Engineer: A tyrosine sits on a strand just short of the end of our target, a nuclear transport factor 2 family protein from Mucilaginibacter. The binder is a 63-residue minibinder.

Target: MKNLKVLLTMLLIVAGSLAKANNNDDDYKLTKAYASNIYIEAVTLGKLEGFESILDKDAKFCILMGNNKRVATYSKAEMLEYMQANLKGLKQLCTTSSAVVEENGQMSVLKVEMKYGDFTRTNYVTFADTGKGWKITNVCSVYK

Starting design: MSKLEELEELAKKAKEAPEYYFLLIEFFLMAKKGGGNKKDIKKFKKKAKKVREAVLKKQAKEE

Structure prediction before any mutation:
């Protein structure tokens, strides 16, 4: 493996695949590891397959331009439209890292940093264990 | 500087440095939600599409 970020991403994919070997084909798609991987692939590589399925029905997205004190909130539908129209197929020229920053048995927050040369986009991704598997309930993204 | 002028400056940067494309689109979405002029938003959509195409071509060339 070339670096820790690639290793962590591949480890999540492998872990999900191994769990699937002993269960029906869709059980691994209910895990937080799956939702985390799909999110990271969507925002870093523009790979949108499965992205809608990891979002809660009422998922919300908040974007903060900290230096300008500007805030925008986007619905699930608005974010899906934005991703499809503007980010699909676009690989981001950034260094990506992730870490769990909060966790209990019912929810988790993953911090995903996308470091570009002159700025950083940091995403705080909140997951909840719903009746339909682990789903993203909200994302707060901050530019610095 | 107006919000449209800021978007045009970011569009110029994004053609030369594709890492700014993400920031360009975020500013566009914030301007759109702020109730900007419909004609200006339509003109900007055309520019954003051309920038996206240029970024994709550069990205494919660099692998």
């Amino acid at each position: 493996m070339k670096n820790l970020k690639v290793l962590l991403t591949m480890l999540l994919i492998v872990a999900g695949s191994l769990a699937k070997a002993n269960n029906n084909d869709d059980d691994y798609k209910l895990t937080k590891a799956y939702a985390s991987n799909i999110y990271i692939e969507a925002v870093t590589l523009g790979k949108l397959e499965g992205f809608e399925s990891i979002l809660d029905k009422d998922a919300k997205f908040c974007i903060l331009m900290g230096n300008n004190k500007r805030v925008a909130t986007y619905s699930k539908a608005e974010m899906l439209e934005y991703m499809q129209a503007n980010l699909k197929g676009l690989k981001q020229l950034c260094t990506t890292s992730s870490a769990v920053v909060e966790e209990n048995g019912q929810m988790s927050v993953l911090k995903v940093e996308m470091k570009y040369g002159d700025f950083t986009r940091t995403n705080y991704v909140t997951f909840a264990d719903t009746g339909k598997g682990w789903k993203i309930t909200n994302v707060c993204s901050v530019y610095k | 500087m107006s919000k449209l002028e800021e978007l045009e400056e970011l569009a110029k940067k994004a053609k030369e440095a594709p890492e700014y494309y993400f920031l360009l689109i975020e500013f566009f979405l914030m301007a759109k939600k702020g109730g900007g002029n419909k004609k200006d938003i339509k003109k900007f959509k055309k520019k954003a599409k051309k920038v996206r195409e240029a970024v994709l071509k550069k990205q494919a060339k660099e692998e």

How should I read the outcomes?

Analyst: Every structure is a model, and every verdict on binding is a prediction drawn from it, not a measurement. Each trial mutates the running best and is compared with it.

Engineer: What about E6Y, Y21H and R52Q, one in each binder helix?

Analyst: The starting design has no reliable placement on the target, so its residues have no known partners. This variant is predicted to bind worse, and its placement is also uncertain.

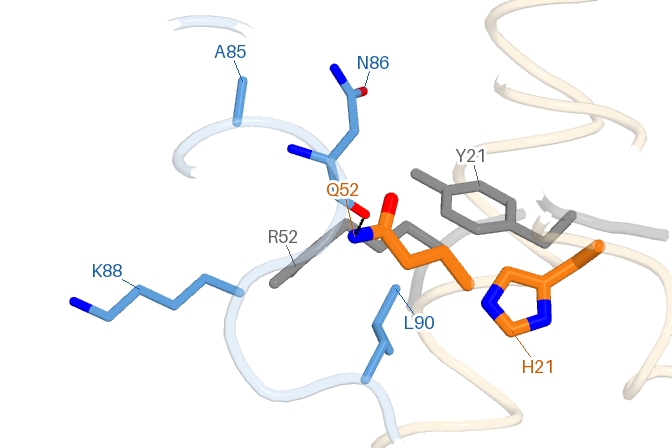
R52Q and Y21H near target Asn86, Lys88 and Leu90, with old side chains gray, new ones orange and target residues blue. Throughout, dashed lines are the polar contacts of just the one model drawn; the text counts only contacts that most of the models share.

Engineer: And Y21E, L29I and K33R, all in helix 2?

Analyst: The predicted effect is negative, with no dependable contacts to explain it.

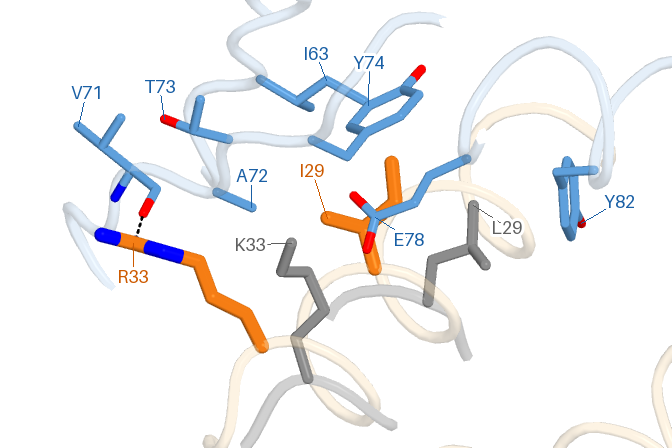
K33R and L29I near target Tyr74, Glu78 and Tyr82.

Engineer: What if F22Y, L23N and F27I make that helix less hydrophobic?

Analyst: Predicted binding is about the same, and the binder remains unplaced.

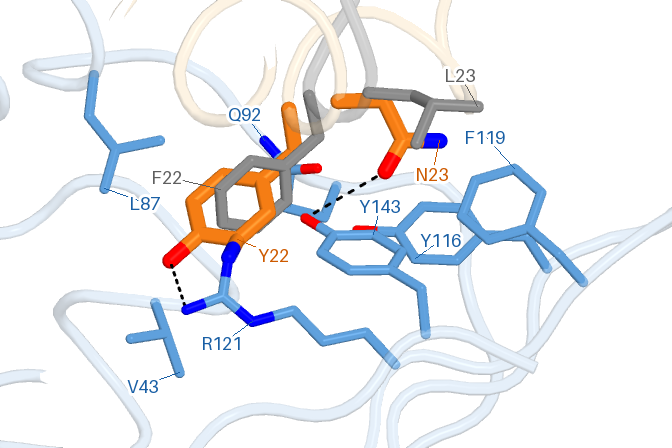
F22Y and L23N near target Tyr116, Arg121 and Tyr143.

Engineer: How about K33R with L56Y in helix 3?

Analyst: Keeping one positive charge and adding a ring has a roughly neutral predicted effect. The pose stays doubtful.

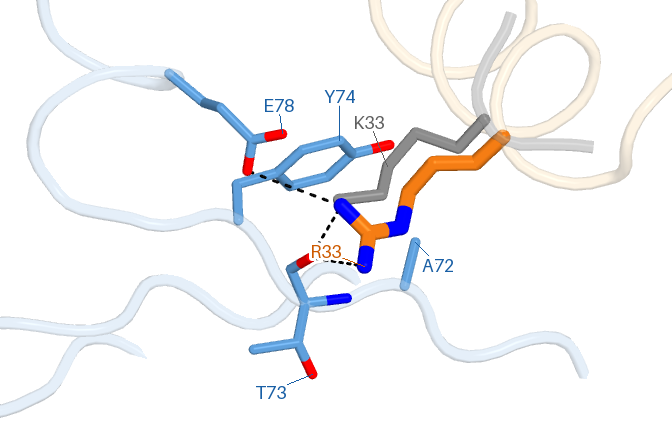
K33R near target Thr73, Tyr74 and Glu78.

Engineer: F22E and R52N swap a ring for an acid and remove a positive charge. What follows?

Analyst: The pair is predicted to bind worse, again without a trustworthy pose.

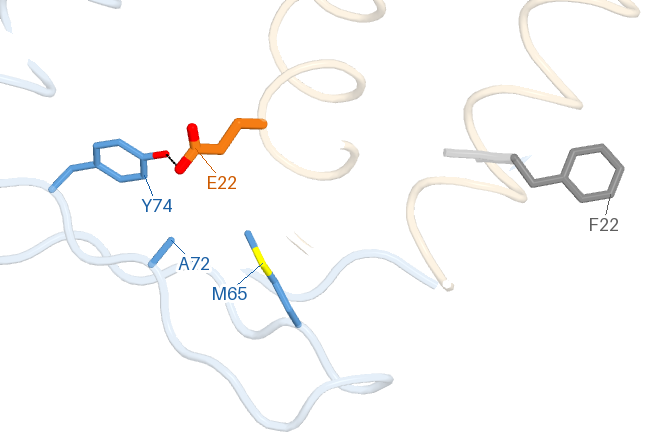
F22E near target Met65, Ala72 and Tyr74, with the old binder overlaid on the new pose.

Engineer: And P18M, early in helix 2, with Q59D in helix 3?

Analyst: The predicted effect is negative, and the model is too uncertain to say why.

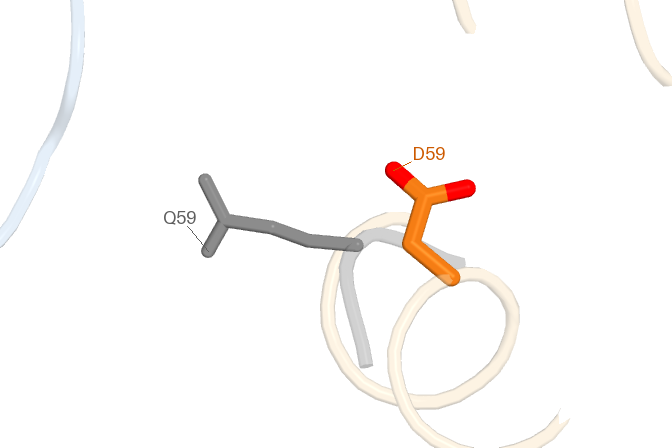
Q59D with the old binder overlaid on the new pose and no target residue close enough to draw.

Engineer: What about I25L and Q59W?

Analyst: With rearranged branching in helix 2 and a bulky ring in helix 3, it is predicted to bind worse. No definite interface emerges.

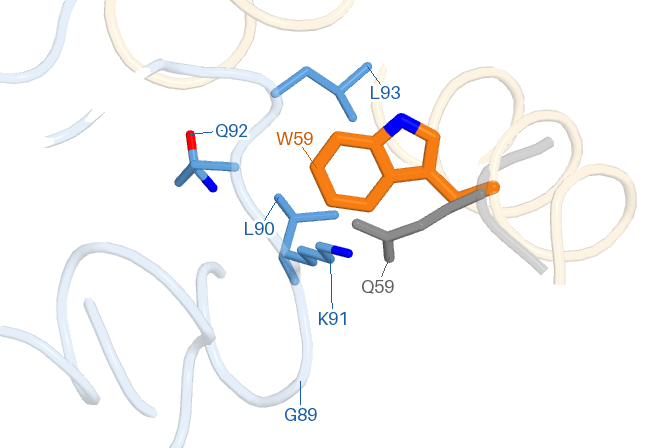
Q59W near target Leu90, Lys91 and Leu93.

Engineer: What do L23K, F27P and R52A do?

Analyst: Their predicted effect is negative. A mid-helix proline may disrupt the fold, but the unresolved pose cannot confirm that.

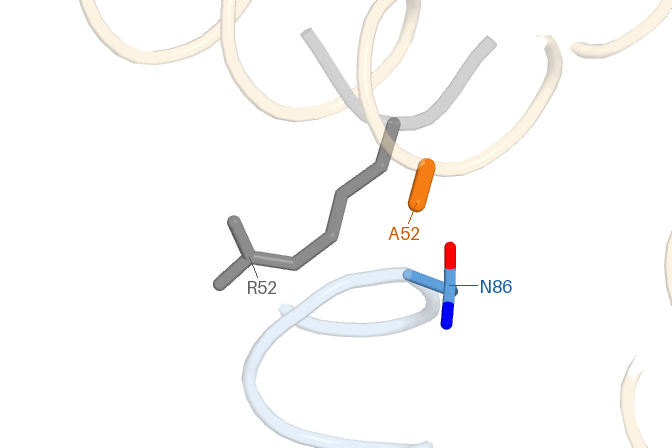
R52A near target Asn86, with the old binder overlaid on the new pose.

Engineer: And E6K, Y20E and I25L?

Analyst: This set is predicted to bind worse and finds no clear position, so the starting design remains the running best.

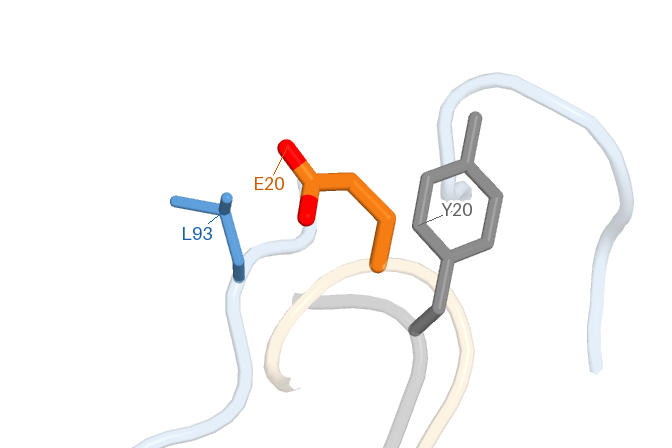
Y20E near target Leu93, with the old binder overlaid on the new pose.

Engineer: What about L29F in helix 2 with Q59N in helix 3?

Analyst: Neither old residue has an assignable partner. The variant is predicted to bind far better and becomes the running best, now with a well-defined pose. Binder Phe29 rests against target Tyr74 and Tyr82, while binder Asn59 hydrogen-bonds to the backbone of target Lys91. A ring among tyrosines and a short amide beside a loop could anchor both helices, though their shares cannot be separated.

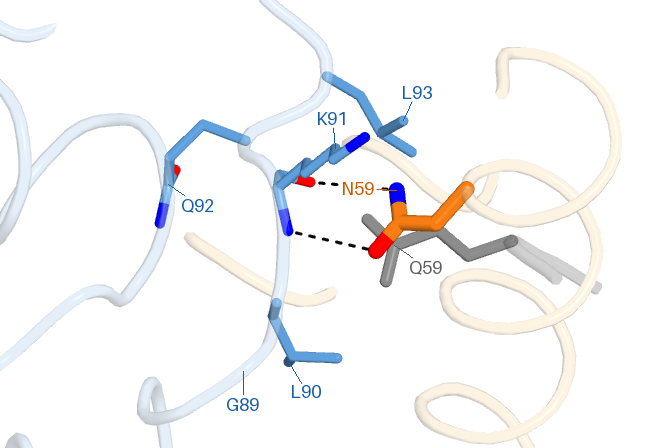
Q59N near target Leu90, Lys91 and Leu93.

Engineer: From there, what do E6A and K33H do?

Analyst: Binder Glu6 hydrogen-bonds to target Asn68 and pairs with Arg70. Binder Lys33 pairs with target Glu78, touches Tyr74 and bonds to the Thr73 backbone. The predicted effect is strongly negative, and the pose becomes unreliable. Alanine and mostly neutral histidine probably cannot sustain those salt bridges.

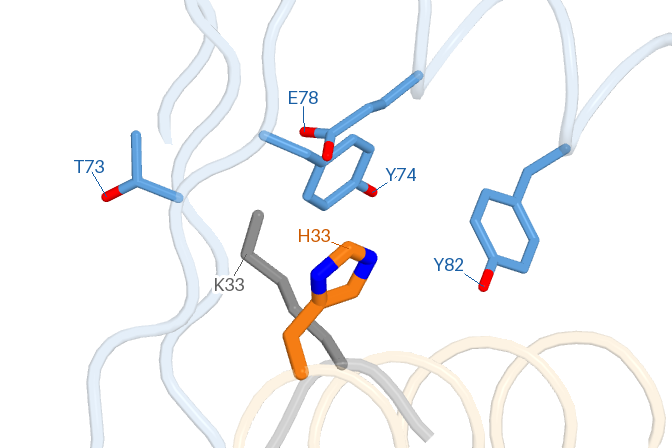
K33H near target Thr73, Tyr74 and Glu78.

Engineer: And L23Q with E26D, in helix 2?

Analyst: Binder Leu23 lies against target Phe119 and Tyr143. Binder Glu26 touches target Ile63 and Met65, hydrogen-bonds to Tyr143 and forms a salt bridge with Arg121. The pair is predicted to bind better and is carried forward.

Binder Gln23 trades target Phe119 for Met65, and its backbone bonds to Tyr143. Binder Asp26 keeps the glutamate's partners and adds hydrogen bonding to target Tyr82. The shorter acid may let the helix sit closer, since binder Phe22 now reaches target Met114 and Arg121, but either mutation could contribute.

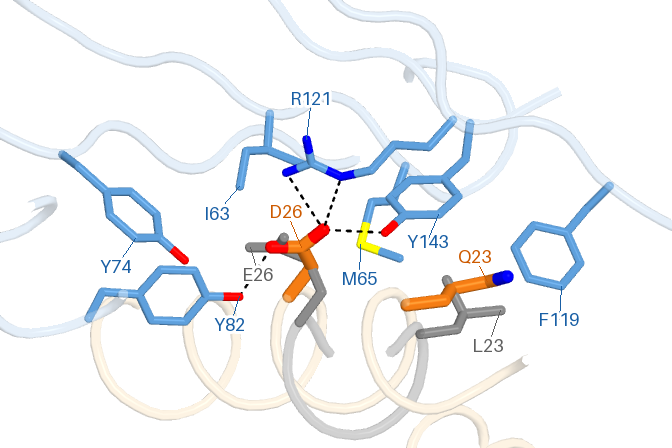
E26D and L23Q near target Tyr82, Arg121 and Tyr143.

Engineer: What happens with Y21F and D26H?

Analyst: Binder Tyr21 touches target Leu90 and bonds to the Asn86 backbone, while binder Asp26 links target Tyr82, Arg121 and Tyr143. The variant is predicted to bind far worse. Lacking a hydroxyl, Phe21 keeps only the leucine contact. His26 hydrogen-bonds to target Tyr74 and Tyr143 but loses the salt bridge. Either loss might be responsible.

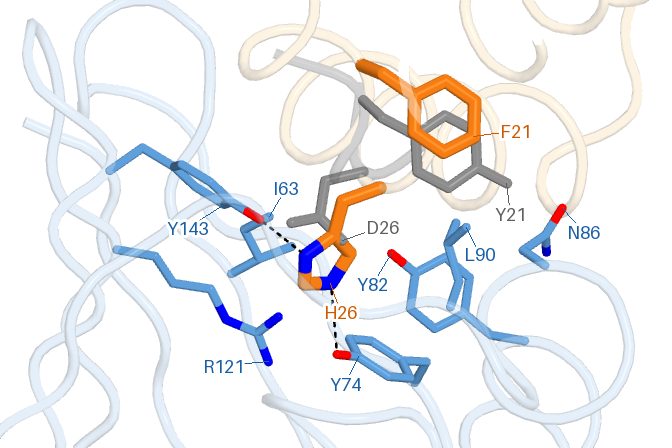
D26H and Y21F near target Tyr82, Asn86 and Arg121.

Engineer: And E19L with D26N?

Analyst: Binder Glu19 touches target Leu93, and Asp26 has the partners just described. The predicted effect is strongly negative, and no credible pose survives. Asparagine is about aspartate's size but uncharged, which, alongside the histidine result, suggests that charge matters here. Neither trial changes position 26 alone, however.

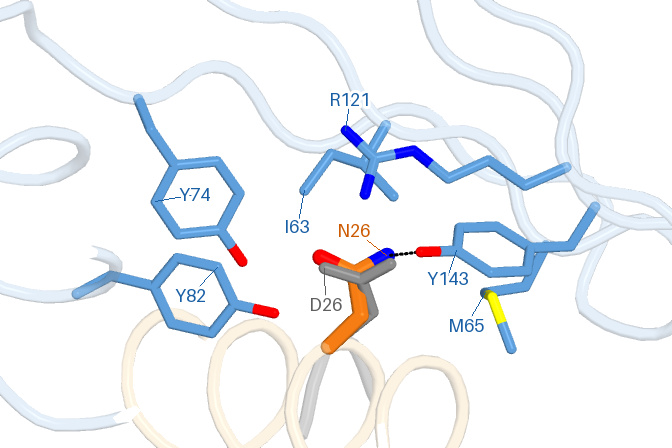
D26N near target Tyr82, Arg121 and Tyr143.

Engineer: What about F22W with E62S in helix 3?

Analyst: Binder Phe22 nestles among target Leu87, Gln92, Met114 and Arg121, and binder Glu62 pairs with target Lys91. Predicted binding is essentially unchanged, so the running best stands. Trp22 extends to target Val43 and hydrogen-bonds to Tyr82, while Ser62 replaces the salt bridge with a hydrogen bond. The pocket seems to accept a larger ring, and gains may offset losses.

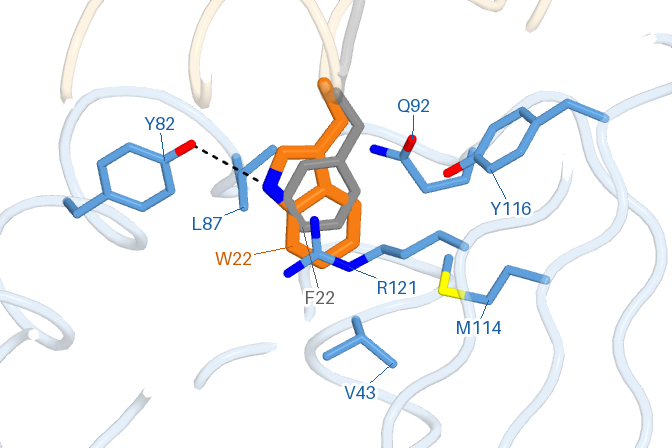
F22W near target Val43, Tyr82 and Leu87.

Engineer: How do Q23R, K33M and N59R fare?

Analyst: On the target, binder Gln23 meets Met65 and Tyr143, Lys33 engages Thr73 and Glu78, and Asn59 contacts Lys91. Together the mutations are predicted to bind far worse. Met33 only grazes the target and forms no salt bridge. Arg23 shifts from Met65 to Phe119, and Arg59 retains the bond to the Lys91 backbone. Losing the charge at position 33 is a plausible cause, though binder Glu6 also loses its salt bridge to target Arg70.

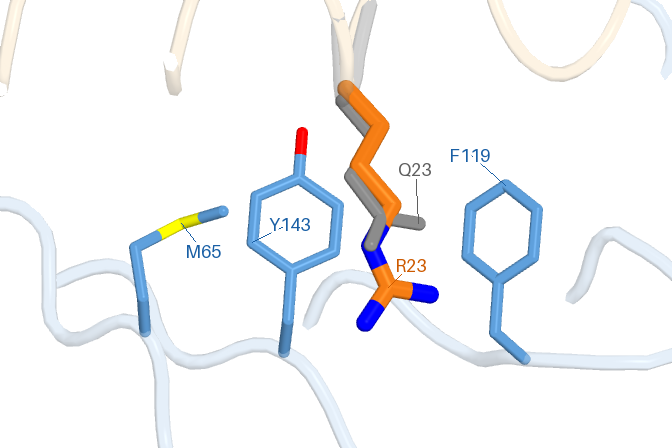
Q23R near target Met65, Phe119 and Tyr143.

Engineer: And S2Y, Q23L and V55Y?

Analyst: Binder Ser2, ahead of helix 1, brushes target Arg70. Gln23 sits as before, and Val55 in helix 3 fits against target Leu90 and Leu93. The predicted effect is strongly negative.

Tyr2 leans on Arg70, and Leu23 regains Phe119 but loses the backbone bond to Tyr143. Tyr55 bonds to the Lys91 backbone but gives up Leu93. Its bulk may displace helix 3, since binder Glu62 loses its salt bridge, although three simultaneous mutations leave that uncertain.

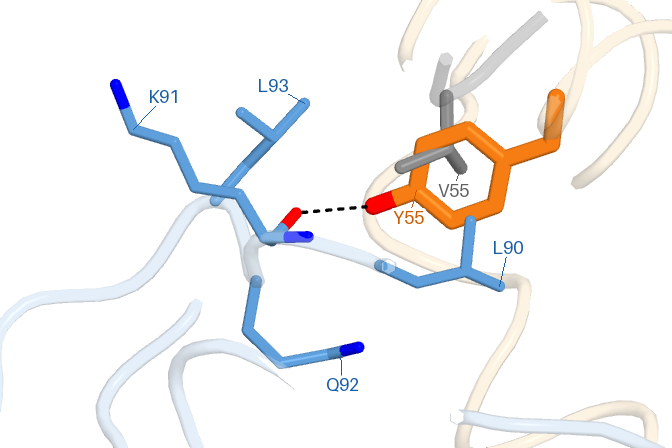
V55Y near target Leu90, Lys91 and Leu93.

Engineer: What do F22H, A31F and K57E do?

Analyst: Binder Phe22 occupies the pocket by target Leu87, Met114 and Arg121, while Ala31 and Lys57 make no consistent contact. This variant is predicted to bind better and becomes the running best. His22 keeps the packing and adds hydrogen bonds to target Tyr116 and Arg121, so a polar ring appears to suit this partly polar pocket. Phe31 and Glu57 stay off the interface but could act indirectly, and binder helix 1 also gains contacts with target Asn68 and Arg70.

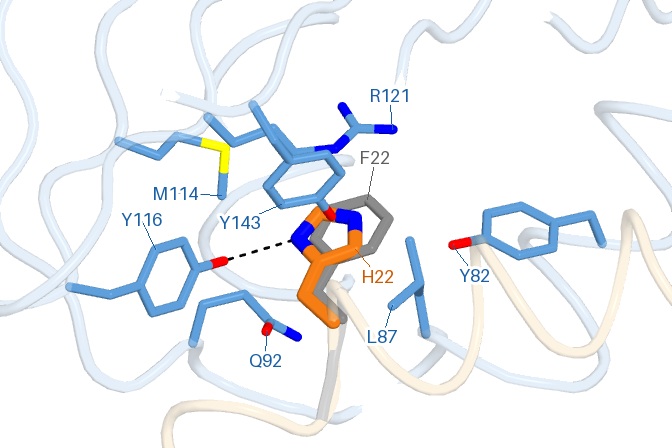
F22H near target Tyr116, Arg121 and Tyr143.

Engineer: Which design is best overall?

Analyst: That one, carrying F22H, L23Q, E26D, L29F, A31F, K57E and Q59N. It is predicted to bind far better than the start, with a well-supported modelled interface.

Final design: MSKLEELEELAKKAKEAPEYYHQLIDFFFMFKKGGGNKKDIKKFKKKAKKVREAVLEKNAKEE

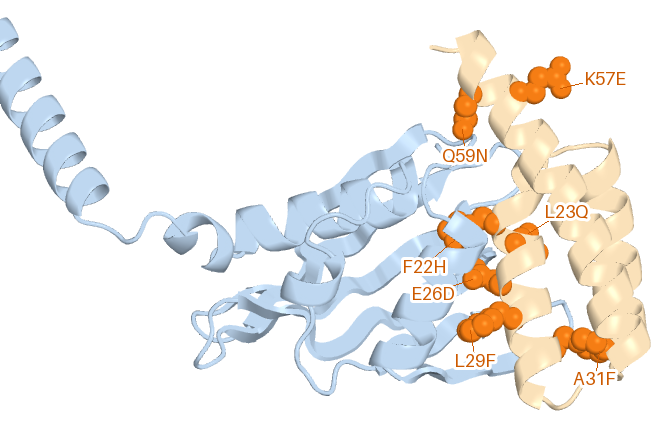
The final complex, with the target pale blue, the binder pale orange and side chains that differ from the start as orange spheres.

Engineer: So what does this target want from a binder?

Analyst: The predictions favor an interface built around binder helix 2. It needs a ring at 22, with histidine able to reach target Tyr116 and Arg121, and a short acid at 26 facing Tyr82, Arg121 and Tyr143. They also favor glutamine at 23 beside Tyr143, phenylalanine at 29 against Tyr74 and Tyr82, and tyrosine at 21 for the Asn86 backbone.

On the flanks, they favor binder Glu6 opposite target Arg70, Lys33 opposite Glu78, and compact Val55 and Asn59 along the loop from Leu90 to Leu93. These preferences all come from combined mutations, so each is an inference. With that caveat, the predictions argue against removing the charge at 26 or 33, dropping the hydroxyl at 21, or putting bulky side chains at 55 or 59.